Student: The target is a bacterial Activator of Hsp90 ATPase homologue 1/2-like C-terminal domain-containing protein: MTEATRAGMTITKTLFLKASPERVWRFLTKKDLLATWFMAGGVDVVEGGDWIAVTNSEGKEGEPVCTGTVKEFTPPADGKDGKLVHSFTHKWLEGVDTLCTWTLVRAEGGTILTLVHSGFERVAENPFAMAADHDKGWDEHFVRLRFVVG

The starting design is a 91-residue minibinder: GSRKERAIARAKRLAEQAIERMERDIEESDEDLAPYYEDVAITDGVVVGKHLVEELDGDISDDALIQLAKDAGYTDRQAKIIVKNVKLPLQ

Backbone model:
Amino acid sequence: MTEATRAGMTITKTLFLKASPERVWRFLTKKDLLATWFMAGGVDVVEGGDWIAVTNSEGKEGEPVCTGTVKEFTPPADGKDGKLVHSFTHKWLEGVDTLCTWTLVRAEGGTILTLVHSGFERVAENPFAMAADHDKGWDEHFVRLRFVVG
Amino acid sequence: GSRKERAIARAKRLAEQAIERMERDIEESDEDLAPYYEDVAITDGVVVGKHLVEELDGDISDDALIQLAKDAGYTDRQAKIIVKNVKLPLQ
């Protein structure tokens, strides 16, 4: 099996959001705003920092559910697209580091937000099913994101 | 009922549905995924609560929101988390 065949294990999502890139950026990087659409943030997302989502489940409060590190951190600005790249793993990925690449492009009327979530081909068992589960999960989170950013 | 009463009843039904989805997903999956589905249900509750507050132009107290979430099936702790996030300034 070639690398080209496994490359199909990449999720790509594009959203047209009626909010400025600066506002969308805050919902990707501020732990309390992440909590309104994704999961509770453990820390604010900053250059060179950790990317952490934690649980509110009783008895496990504050335990990490999804973890990673920030690889690229470019806030959007006039004439400059926003970009956030962070690794992503959790228990049922068995510690396999996947990669989330977020791109924020300024448009008249809003932001074109793109997520590229790659690396599922490295999962030892059932990489397609793992990618499919995450594909569905992102759609569910993005329903909430569209509502909260406006 | 009044418009306020109808809005509250609708929000309660939506929150109850979020709890039902959580319970079904936990039952149908490996039990070690329960924290994930619980967190999803909390986030669903936040969206329902933000919509209700917007619909009522803020004419509902935090205590009433907490009680509504508890009546829908959230724990007291979950309800407080939901209302904190419903009231979070989005700036």

How does it sit?

Tutor: All structures and binding effects here are inferred by computation, not observed. The binder's second helix lies across target W37, M39, T55 to S57, R144 and F147. The loop before it meets target K91 and W92, while the fourth helix and tail reach target N56, E61, D32, R23 and F27.

Student: Binder I42 grazes target N56, and binder L88 rests against target D32. Does I42F+L88W gain or lose affinity?

Tutor: It loses predicted affinity, and no reliable binding position emerges. Two bulky rings may be hard to fit, but their effects can't be separated.

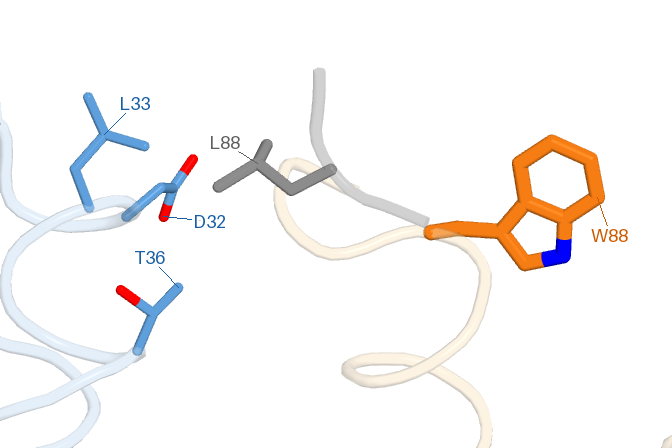
L88W near target D32, L33 and T36, with the old side chain gray, the new one orange and target residues blue. Each close-up shows one of several predicted models, with close polar atoms joined by dashes; the discussion ignores those that don't recur across predictions.

Student: Binder P35 touches target S57, and binder Y36 lies against target M39 and W92. Is P35Q+Y36F tighter, looser or the same?

Tutor: Looser, in the prediction, with an uncertain placement. Losing either proline's rigidity or tyrosine's hydroxyl could matter.

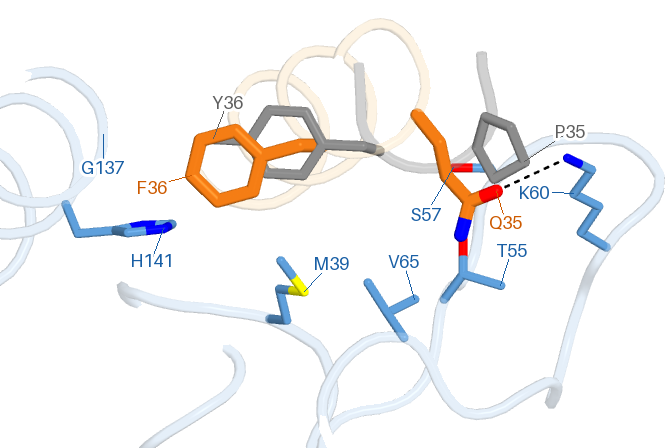
P35Q and Y36F near target M39, T55, S57 and H141.

Student: What is I42V+L88K likely to do, at the positions beside target N56 and D32?

Tutor: Likely diminish binding. Lysine could pair with that aspartate, but the docking is too doubtful to show it.

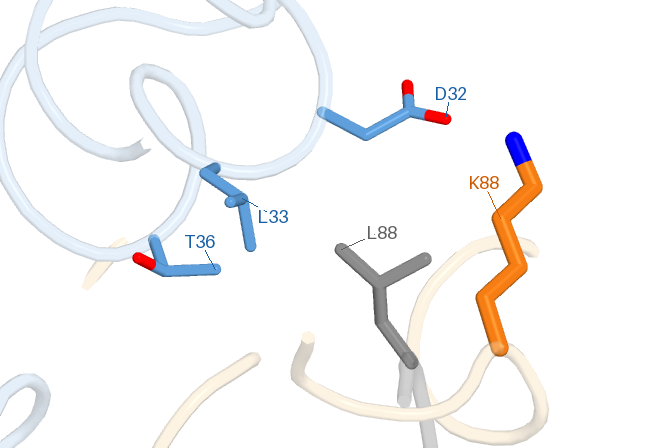
L88K near target D32, L33 and T36.

Student: Binder D39 hydrogen-bonds to target T55 and N56's backbone. Binder L90 touches target F27 and bonds through its backbone to target R23. Does D39A+L90I reduce the hold?

Tutor: Yes, the predicted hold is reduced, with no dependable arrangement. Alanine can't make aspartate's hydrogen bonds, though L90I may contribute too.

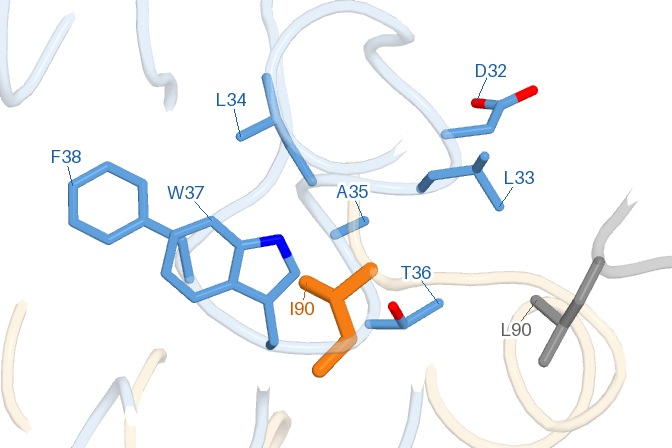
L90I, overlaid on the incumbent's pose, near target L33, T36 and W37.

Student: Is L88F+L90F worth pursuing, replacing the leucines against target D32 and F27?

Tutor: No, it is predicted to bind worse, and its position is unresolved. The rings may crowd this end of the interface.

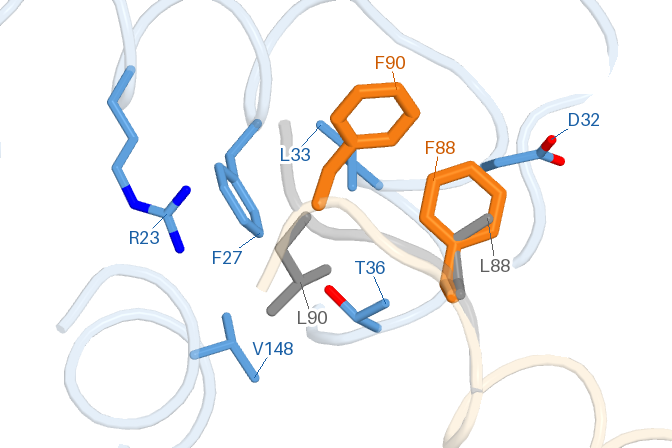
L88F and L90F, overlaid on the incumbent's pose, near target R23, F27 and D32.

Student: Binder L33 and Y36 both touch target W92. Does L33E+Y36F gain or lose affinity?

Tutor: It loses computed affinity and has no trustworthy placement. A charge may be a poor substitute for leucine against tryptophan, but Y36F clouds that reading.

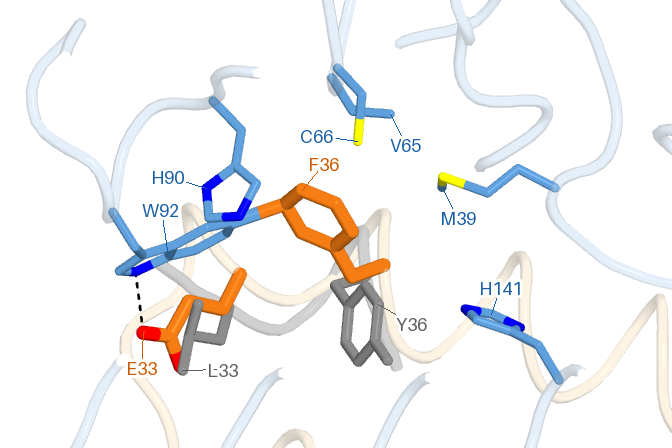
L33E and Y36F near target M39, W92 and H141.

Student: What's the verdict on L88F alone, at the contact with target D32?

Tutor: Looser, as modelled, again without a convincing fit. This edit suffices to do harm, perhaps because a rigid ring suits the spot less than leucine.

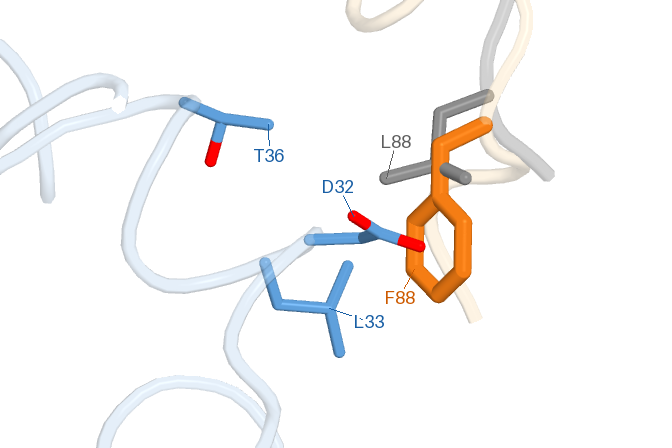
L88F near target D32, L33 and T36.

Student: What is Y36E+L88I likely to do, changing the contacts with target M39, W92 and D32?

Tutor: Likely diminish binding, with the pose in doubt. Glutamate gives up aromatic packing, and isoleucine branches closer to the backbone; either could be responsible.

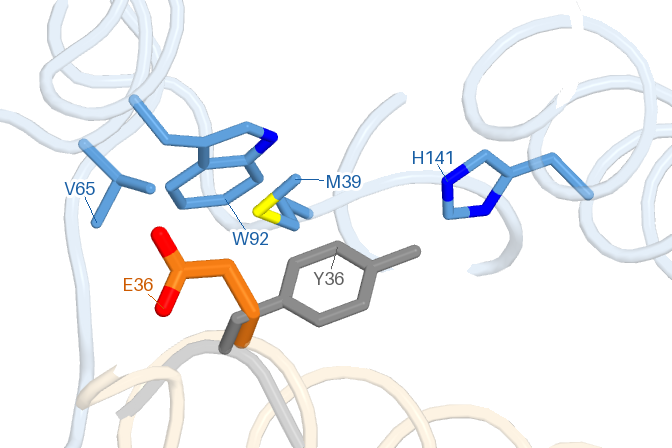
Y36E, overlaid on the incumbent's pose, near target M39, W92 and H141.

Student: Binder T43 sits against target W37 and R144, and binder I42 skims target N56. Does I42V+T43Q reduce the hold?

Tutor: No, the predicted hold is about the same. Q43 bonds to target A35's backbone and touches target T36 and R144, while V42 has no lasting contact. The pair seems to trade contacts evenly, so the start remains the incumbent.

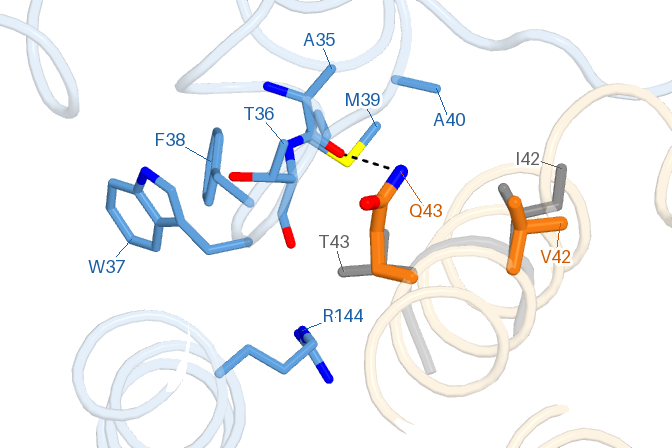
I42V and T43Q near target A35, T36, W37 and R144.

Student: Binder E38 hydrogen-bonds to target S57, and binder Q91 brushes target R23 and R26. Is E38Q+Q91E worth pursuing?

Tutor: Not for binding, which is predicted to stay about level. Q38 keeps the bond, so it apparently needs no charge. E91 forms a salt bridge with target R23, possibly too exposed to add much.

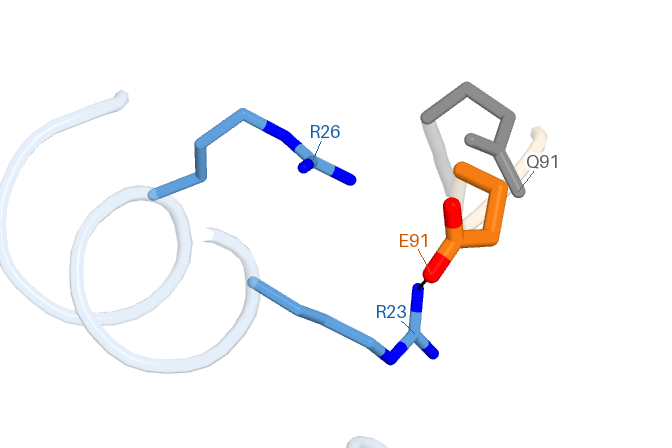
Q91E near target R23 and R26.

Student: Binder L33 meets target W92, and binder D39 bonds to target T55 and N56. Does L33D+D39F gain or lose affinity?

Tutor: It loses predicted affinity, and no pose is credible. Putting charge at a greasy contact and a ring at a polar one plausibly mismatches both.

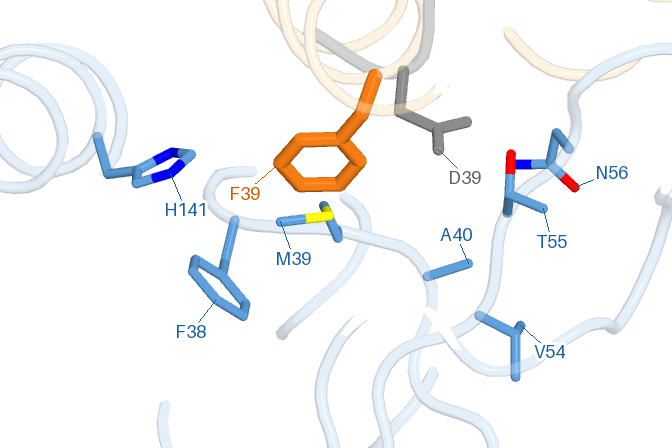
D39F, overlaid on the incumbent's pose, near target M39, T55 and N56.

Student: Binder L33 leans on target W92, while A69, in the third helix, makes no lasting target contact. Is L33Y+A69L tighter, looser or the same?

Tutor: Much tighter, by prediction, and it becomes the incumbent. Y33 both touches and hydrogen-bonds to target W92. Binder T43 gains a bond to target R144, and binder P89 takes over L90's contacts with target R23 and F27. Tyrosine's ring and hydroxyl offer an explanation, but L69, though still off the interface, could help the fold.

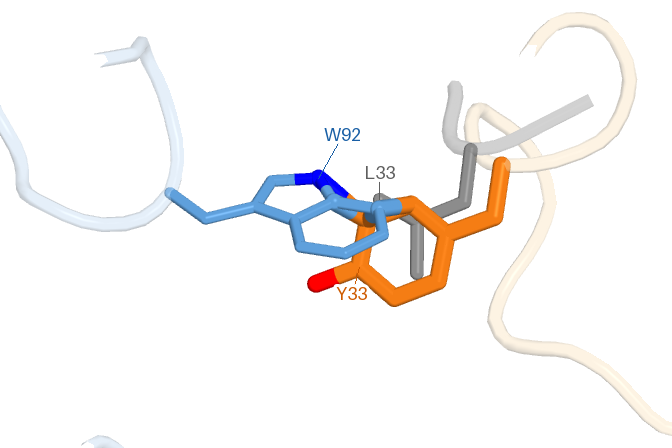
L33Y beside target W92.

Student: Binder Y33 now bonds to target W92. Binder R77 bonds to target N56's backbone, touches target E58 and forms a salt bridge with target E61. What is Y33F+R77Q likely to do?

Tutor: Likely diminish binding greatly. F33 still touches target W92 but has no hydrogen bond, and Q77 manages only a hydrogen bond to target E61. Losing the hydroxyl, the charge facing that acidic loop, or both could explain it.

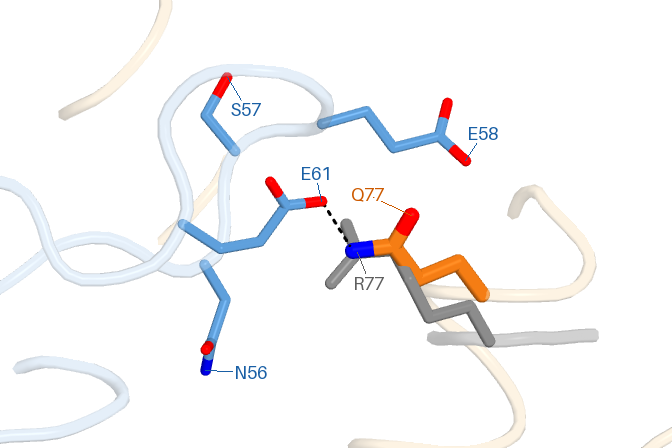
R77Q near target N56, E58 and E61.

Student: In the incumbent, binder L88 touches target D32 and T36. Does L88K alone reduce the hold?

Tutor: Yes, the modelled hold weakens. K88 forms a salt bridge with target D32 but leaves target T36, and binder T43 and P89 lose their bonds to target R144 and R23. Leucine's particular shape may matter more here than pairing charges.

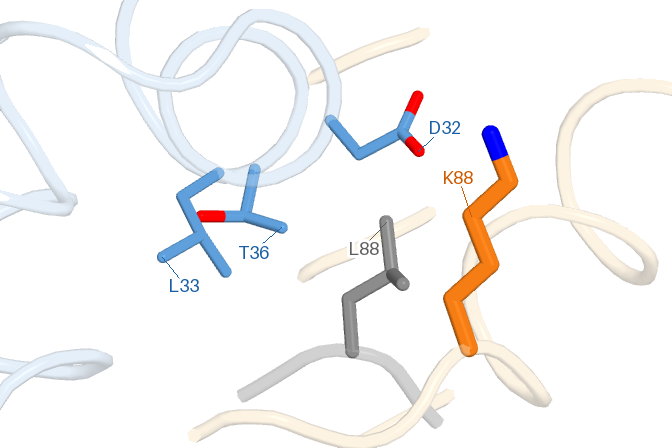
L88K near target D32, L33 and T36.

Student: Binder P89 touches target F27, T36 and V148, and its backbone bonds to target R23. Is P89A worth pursuing?

Tutor: Yes, it is predicted to bind far better and becomes the incumbent. A89 keeps only the backbone bond, so the contacts don't explain the gain. Proline lacks the amide hydrogen used in helical bonding, and alanine may let the fourth helix end more comfortably.

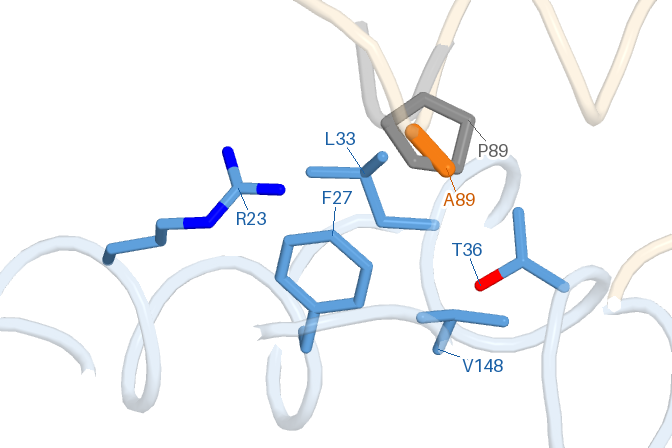
P89A near target R23, F27, T36 and V148.

Student: Binder H51, in the second helix, has no persistent target contact. Does H51Q gain or lose affinity?

Tutor: Neither; predicted affinity is roughly conserved. Q51 reaches target F147, but this peripheral contact seems to add little, and the edit isn't kept.

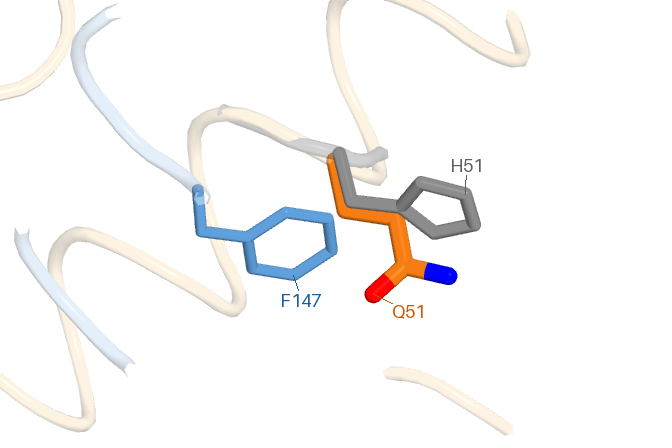
H51Q beside target F147.

Student: Binder Q91 now has a backbone hydrogen bond to target R23. What's the verdict on Q91E alone?

Tutor: About the same, as computed, so the incumbent stays. E91 only brushes target R23, suggesting that the chain's tip contributes little.

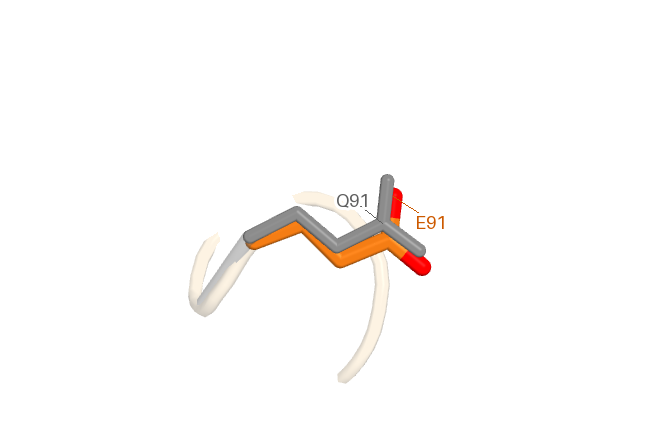
Q91E, with no target residue close enough to be drawn.

Student: Binder R21, in the first helix, sits near the like-charged target R144, and binder I42 grazes target N56. What is R21K+I42L likely to do?

Tutor: Likely enhance binding, and it becomes the incumbent. K21 remains near target R144 but forms a salt bridge with target E140, while L42 still only grazes target N56. The bridge may help, as may leucine's preference for helices; neither edit is isolated.

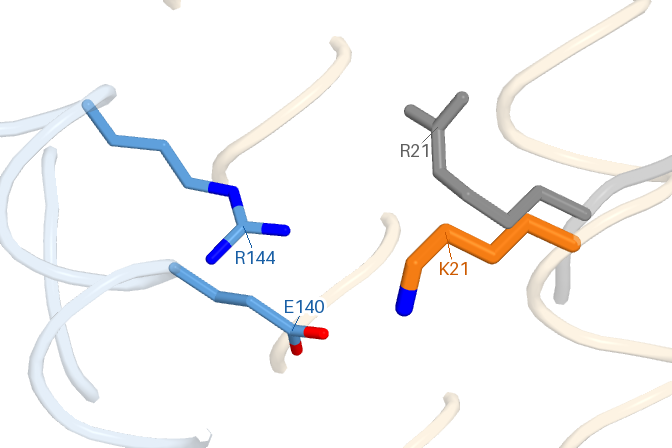
R21K near target E140 and R144.

Student: Which design is best overall?

Tutor: The one carrying R21K+L33Y+I42L+A69L+P89A, with a confidently modelled interface and far better predicted binding than the start: GSRKERAIARAKRLAEQAIEKMERDIEESDEDYAPYYEDVALTDGVVVGKHLVEELDGDISDDALIQLLKDAGYTDRQAKIIVKNVKLALQ

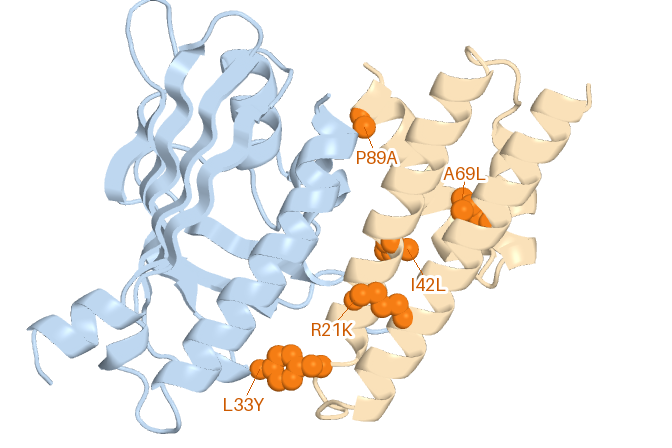
The final complex, target pale blue and binder pale orange, with side chains that differ from the start as orange spheres.

Student: So what does this target want from a binder?

Tutor: The predictions favor tyrosine at binder 33, offering packing and a hydrogen bond to target W92, and another at 36, against target M39 and H141. The second helix carries the central contacts: binder D39 hydrogen-bonds to target T55 and N56, T43 and D44 engage target R144, and nonpolar V47 covers target F147. Around them, binder K21 and R77 supply positive charge to target E140 and E61, and binder D32 pairs with target K91. Support for these comes from paired edits or modelled contacts alone.

Single edits give firmer evidence near the binder's tail, where the predictions favor leucine at 88 over phenylalanine or lysine, and alanine at 89 over proline. The tested edits at binder 38, 51 and 91 make little difference. Candidates that put an acid at 33, replace Y36 or D39, or drop Y33 and R77 together all fare worse, so the predictions favor avoiding those changes.